User: The target is methylated-DNA--protein-cysteine methyltransferase from Bacteroidota.

Target sequence: MIKTTKIETPLGEMTAAAAADGICLLEFSEGRVLTSDYEELAKLLNTTVKRGSNKHLRTLRKQLKEYFKGKRKEFSLLLVTPGTEFQKEAWNVLMKIPYGSTISYLEQAEAMKNPEAVRAVAQANSSNRIGIVIPCHRVIGSDGSLVGYGGGLKRKKWLIDHEKKYSGKAVDLDLF

Starting minibinder: MEPLYDMTPTEAAAELTNPEGARRALEYFRRSDASGEEVQYFIVIAIIALRFLRRAGASSAGVDALREFLRELREHDRR

Computed backbone of the complex, before any changes:
């Protein structure tokens, strides 16, 4: 059974969901397309969805609070990420990008040893169901443009700037 | 010295901005049987470290070890 809950953040309300094995959804609540996300997950995981909480959601809520306060730079959560092999590989690269850093879509494709697949990488990133924790906000265009984000470009910029602010000595690359 | 993946991604990137750290990582990589996952990880970390050094105006000598590491990572399957 998938449990769902709402989490308030400085960027607005988020909807979170967790199966027995881990977190499977974290996205900004926009009020209309969320039903299709639940239905898709229920089908992919062969289960049902109900409002409530579990240990995964309680842990997520705590870690998100720490993240938005600038006190948490890496998440320690069990994740459930159904998808194609290509999608899973793209999401795995996202999780390797350090807090406070960004790479380009081309650099992500290069890390997958598939540099010709930049558009497909962008599509895989847009299919990420677990925002912030799988940090698709850390990928930008080669020209520095934000390009796209499921929660909107204002939120994407905020998340990038937030991480740079708390990454140490106030330099774009001061993850060092 | 310690393998990079025993560090957080942030610590690993910091290690690679040090020329001696980049040389240790390259030596370790050459002696190890790195998995596809490990190569992918090192590529991401090396890209970020290299961008930092270039923005900081690091000398070509400070950049060369990291460039060589990244080159070997990218060519891992082509040998």
């Amino acid at each position: 059974m998938i449990k769902t809950t709402k989490i308030e953040t400085p960027l607005g309300e988020m909807t979170a969901a967790a199966a027995a094995d881990g977190i499977c959804l974290l996205e900004f609540s926009e009020g209309r397309v969320l039903t299709s996300d639940y239905e898709e997950l229920a089908k992919l995981l062969n289960t049902t969805v109900k409002r409530g909480s579990n240990k995964h959601l309680r842990t997520l809520r705590k870690q998100l609070k720490e993240y938005f306060k600038g006190k948490r730079k890496e998440f320690s959560l069990l994740l459930v990420t159904p998808g194609t092999e290509f999608q899973k590989e793209a999401w795995n690269v996202l999780m390797k990008i350090p807090y406070g850093s960004t790479i380009s879509y081309l650099e992500q494709a290069e890390a997958m040893k598939n540099p010709e697949a930049v558009r497909a990488v962008a599509q895989a990133n847009s299919s990420n169901r677990i925002g912030i924790v799988i940090p698709c906000h850390r990928v930008i265009g080669s020209d520095g443009s934000l390009v796209g984000y499921g929660g909107g470009l204002k939120r994407k910029k905020w998340l990038i700037d937030h991480e740079k602010k708390y990454s140490g000595k106030a330099v774009d690359l001061d993850l060092f | 010295m310690e393998p990079l993946y025993d560090m957080t991604p942030t610590e690993a990137a910091a290690e690679l901005t040090n020329p001696e750290g980049a040389r240790r990582a390259l030596e370790y990589f050459r002696r190890s049987d790195a998995s596809g996952e490990e190569v992918q990880y090192f590529i991401v970390i090396a890209i970020i470290a290299l961008r930092f050094l270039r923005r900081a105006g690091a000398s070509s000598a400070g950049v060369d070890a990291l460039r060589e590491f990244l080159r070997e990572l990218r060519e891992h399957d082509r040998r």

Advisor: Every structure and binding outcome here comes from prediction, not measurement.

User: What do Pro9Val and Ala14Asp do to the binder?

Advisor: Predicted binding is reduced. Val9 packs on the target's Pro98 as proline did, and Asp14 trades a faint touch on target Leu175 for a salt bridge with Lys169. These contacts don't explain the loss. The starting design remains the parent sequence.

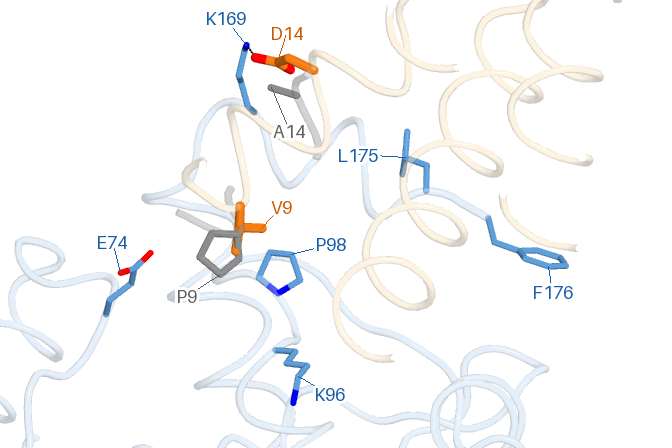
Pro9Val and Ala14Asp near Pro98, Lys169 and Leu175, with old side chains gray, new ones orange and target residues blue. Throughout, dashed lines are the polar contacts of just the one model drawn; the text goes by what most predictions agree on, which may be fewer bonds.

User: How about Glu37Arg with Asp77Leu?

Advisor: Predicted binding is greatly reduced, with no reliable bound structure. Glu37 hydrogen-bonds to the target's Asn92 and forms a salt bridge with Lys96, which arginine would probably repel. Asp77 only grazed target Lys113, though either substitution could contribute.

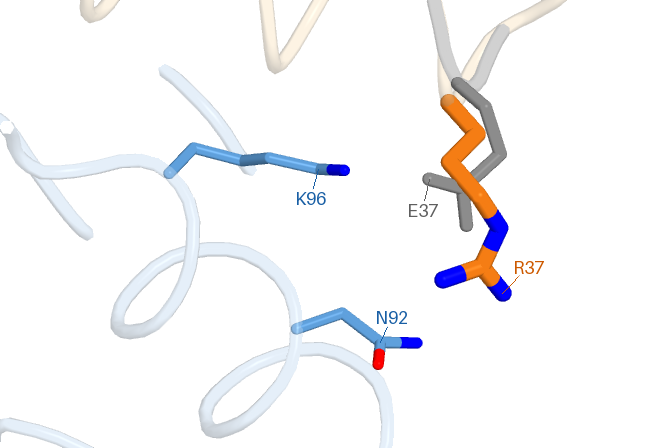
Glu37Arg beside target Asn92 and Lys96.

User: And Val44Arg with Arg51Met?

Advisor: The pair sharply reduces predicted binding, leaving the complex uncertain. Val44 sits against the target's Lys96 and Ile97, where a long, charged side chain may fit poorly. Methionine cannot reproduce Arg51's salt bridge to target Glu107 or its hydrogen bond to the Thr102 backbone.

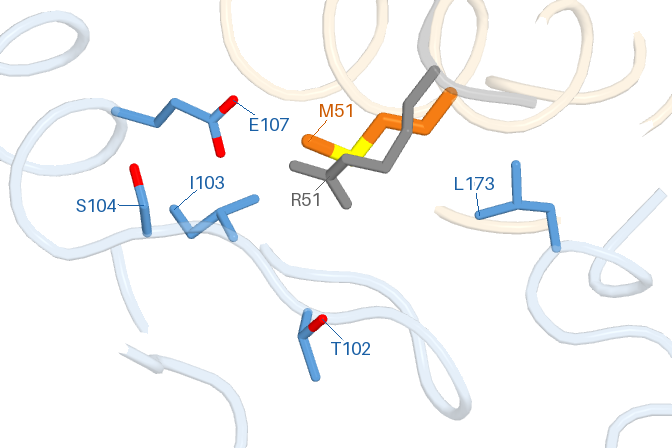
Arg51Met, overlaid on the parent's pose, near target Thr102 and Glu107.

User: What happens with Ile43Met and Val44Trp?

Advisor: Predicted binding is again much reduced, and the binder cannot be placed confidently. Ile43 rests on the target's Ala111. Tryptophan may be too bulky for Val44's spot against target Lys96 and Ile97, but its effect isn't isolated.

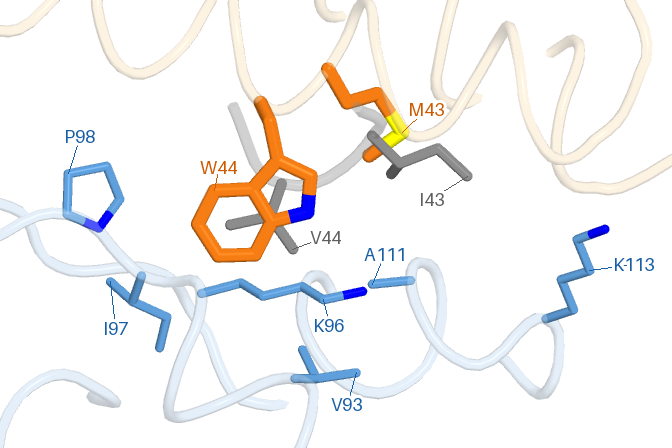
Ile43Met and Val44Trp near target Lys96, Ile97 and Ala111.

User: Thr10Met and Gln40His?

Advisor: They reduce predicted binding severely, and no dependable complex emerges. Thr10 makes only glancing contacts, whereas Gln40 hydrogen-bonds to the target's Glu89 and Lys96 and packs on Val93 and Ala111. Histidine's rigid ring may not reach the same partners.

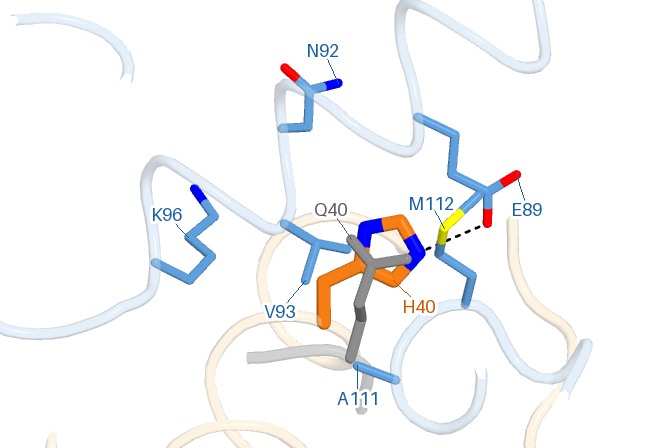
Gln40His among target Glu89, Val93, Lys96 and Ala111.

User: What about Thr10Asn with Ile48Thr?

Advisor: Predicted binding is greatly improved, and this becomes the parent sequence. Where threonine only brushed the target's Pro98 and Tyr99, Asn10 packs on both and hydrogen-bonds to the Tyr99 backbone. The smaller Thr48 keeps target Pro98 and Ser101 but gives up Ile103. Polar side chains may suit this loop, though the credit can't be divided.

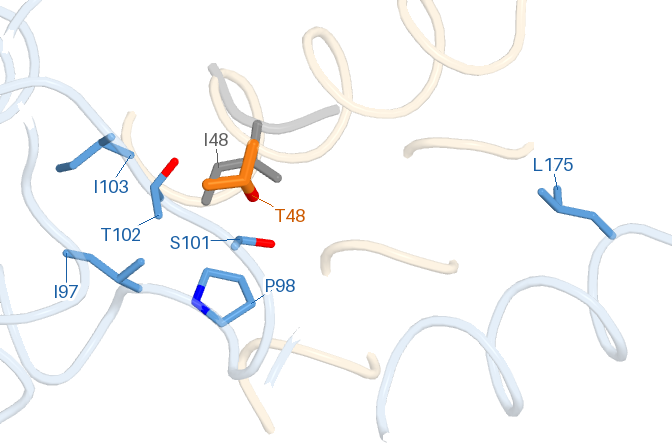
Ile48Thr near target Pro98, Ser101 and Ile103.

User: How do Gln40Glu and Leu73Tyr compare with that parent?

Advisor: Predicted binding is strongly reduced. Glu40 gains a salt bridge with the target's Lys96, but puts a negative charge beside Glu89, formerly a hydrogen-bond partner, and loses its bond to the Ala111 backbone. Repulsion plausibly outweighs the gain. Tyr73 meanwhile swaps a backbone hydrogen bond with target Lys113 for packing, and bonds to the Glu110 backbone.

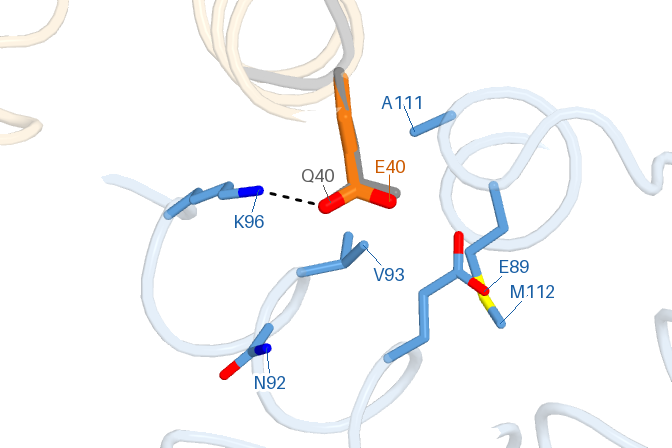
Gln40Glu near target Glu89, Lys96 and Ala111.

User: And Ile43Phe with Asp77Leu?

Advisor: This pair improves predicted binding and is carried forward. Phe43 extends isoleucine's contact with the target's Ala111 to Glu110, and Leu77 packs on Lys113, where aspartate had no steady contact. Covering the carbon stretches of these charged side chains probably helps. Leu77's presence here also points to Glu37Arg as the earlier problem.

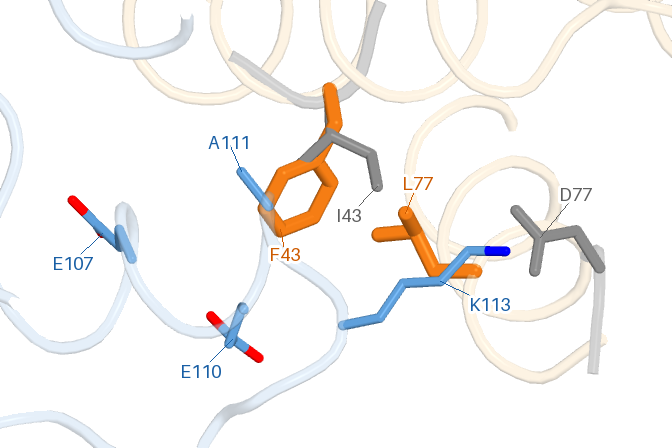
Ile43Phe and Asp77Leu near target Glu110, Ala111 and Lys113.

User: What do Tyr41Leu and Gly57Met do?

Advisor: They reduce predicted binding. Leu41 packs on the target's Lys96 as tyrosine did, and loop position 57 has no lasting target contact either way. The contacts offer no clear cause, although replacing a flexible glycine could strain the binder's loop.

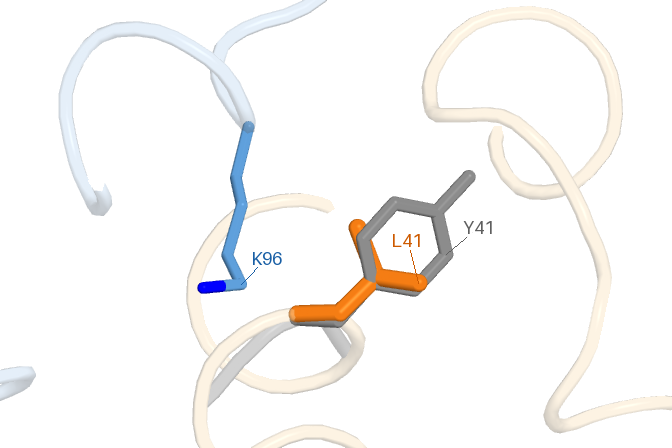
Tyr41Leu beside target Lys96.

User: Glu37Lys with Arg74Phe?

Advisor: Predicted binding is drastically reduced, with no trustworthy placement of the binder. Two salt-bridge partners disappear together: Glu37 paired with the target's Lys96, and Arg74 with its Glu110. Like arginine earlier, lysine at 37 would face another positive charge.

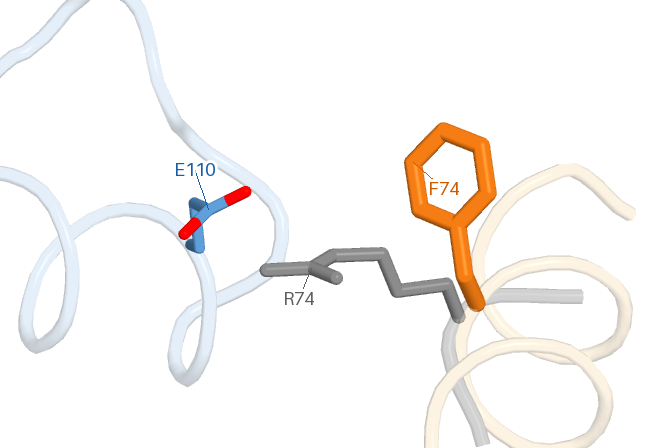
Arg74Phe, overlaid on the parent's pose, beside target Glu110.

User: What if Tyr41Leu is paired with Ala13Phe?

Advisor: Predicted binding is improved, giving a new parent sequence. Ala13 hardly reached the target's Pro98, while Phe13 packs on both Pro98 and Lys169. Leu41 still meets target Lys96, and the binder's Thr8 and Asn10 gain hydrogen bonds to target Glu74. Those bonds also appeared in the previous Tyr41Leu trial, so the ring's added packing is the likelier benefit.

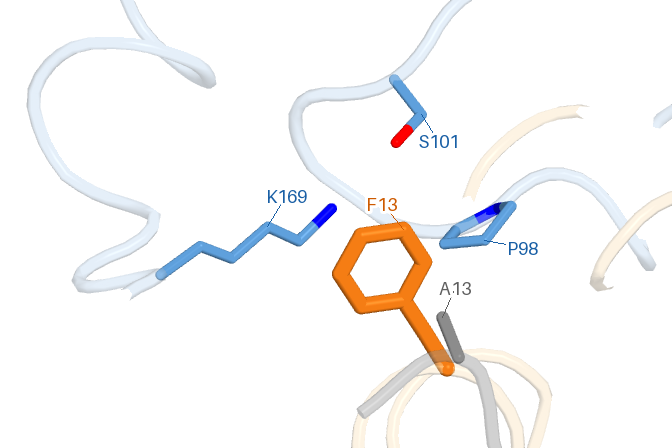
Ala13Phe near target Pro98 and Lys169.

User: How do Phe43Arg and Arg74Met fare?

Advisor: Predicted binding is reduced by a wide margin. Arg43 hydrogen-bonds to the backbone of the target's Glu110 but loses the ring's packing on Glu110 and Ala111. Met74 only skims Glu110, so that salt bridge goes too. Moving the positive charge evidently doesn't compensate.

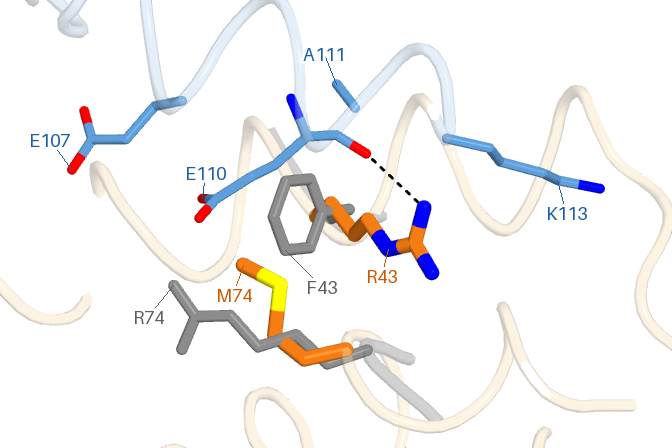
Phe43Arg and Arg74Met near target Glu110 and Ala111.

User: And Glu15Leu with Glu38Arg?

Advisor: Predicted binding is essentially unchanged, so the parent sequence stays. Neither position touches the target consistently, before or after, which probably explains why even a charge reversal is tolerated.

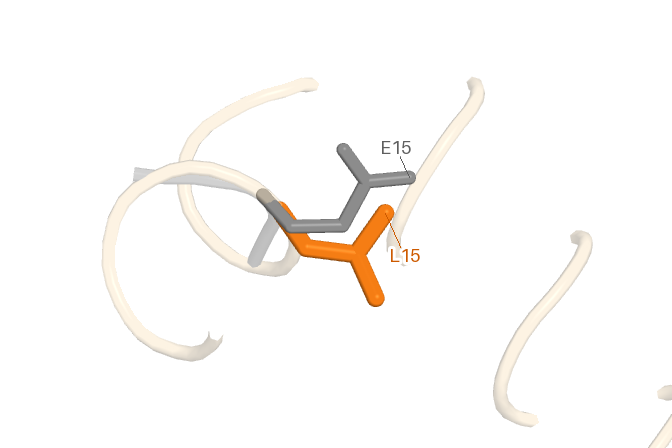
Glu15Leu, with no target residue close enough to draw.

User: What about Glu15Leu with Val44Ile?

Advisor: These leave predicted binding about the same and aren't kept. Leu15 stays clear of the target. Ile44 retains target Ile97, drops Lys96 and adds Val93, Ile103 and Ala111. An extra methyl group seems to fit, without a clear benefit.

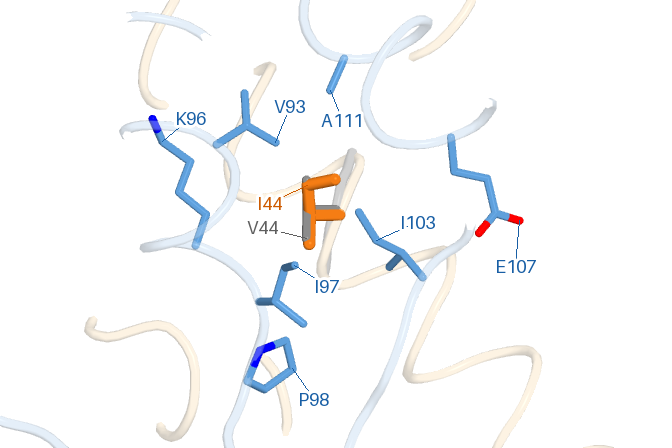
Val44Ile among target Val93, Ile97, Ile103 and Ala111.

User: Phe13Trp and Thr48Phe?

Advisor: Predicted binding is greatly reduced. Both positions lose the target's Pro98: Trp13 keeps only Lys169, while Phe48 packs on Ser101 and Lys169. The binder's Asn10 also loses its hydrogen bonds to the target backbone at Lys73 and Tyr99. Two larger side chains may crowd this loop and shift the binder.

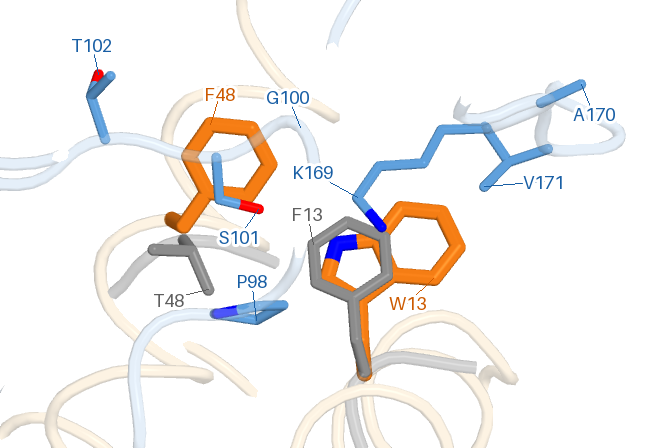
Phe13Trp and Thr48Phe near target Pro98, Ser101 and Lys169.

User: And Glu2Lys with Val44Ile?

Advisor: Predicted binding is effectively unchanged, and the parent sequence stands. Position 2 has no steady target contact with either charge. Ile44 keeps the target's Lys96 and Ile97 and adds Val93, Ile103 and Ala111, while the binder's Arg78 gains a salt bridge to Glu110. Again, more contacts bring no evident gain.

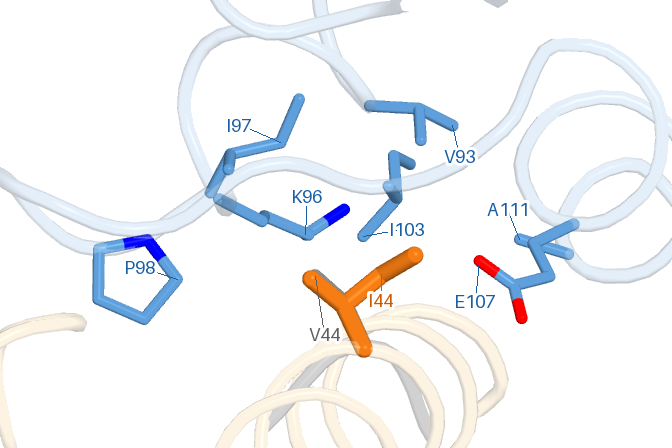
Val44Ile near target Val93, Lys96, Ile97, Ile103 and Ala111.

User: Which design is best overall?

Advisor: The one carrying Thr10Asn, Ala13Phe, Tyr41Leu, Ile43Phe, Ile48Thr and Asp77Leu. Its predicted binding is greatly improved over the start, with a confidently modelled interface.

Final sequence: MEPLYDMTPNEAFAELTNPEGARRALEYFRRSDASGEEVQLFFVIAITALRFLRRAGASSAGVDALREFLRELREHLRR

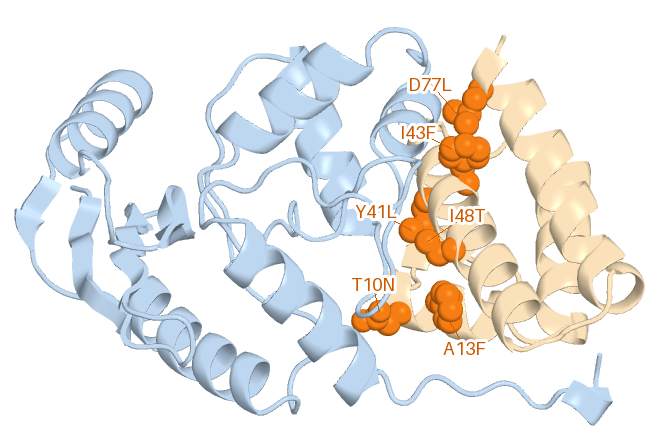
The whole final complex, with the target pale blue, the binder pale orange and side chains that differ from the start as orange spheres.

User: What does this target want from a binder?

Advisor: The predictions favor an interface built on the binder's third helix, although paired substitutions make each position's role an inference. That helix needs an acidic residue at 37 for the target's Lys96, and a neutral glutamine at 40 to bond with both Glu89 and Lys96. Valine or isoleucine suits 44, against target Ile97, and a small threonine suits 48, beside Pro98 and Ser101. Arginines at binder positions 51 and 74 match the target's Glu107 and Glu110.

Around this core, the predictions favor asparagine at binder position 10 to bond with the target's loop backbone, phenylalanines at 13 and 43 to cover target Pro98 and Ala111, and leucine at 77 against Lys113. They argue against positive charge at 37, glutamate or histidine at 40, arginine or tryptophan at 44, enlarging 13 and 48 together, and removing either arginine's salt bridge.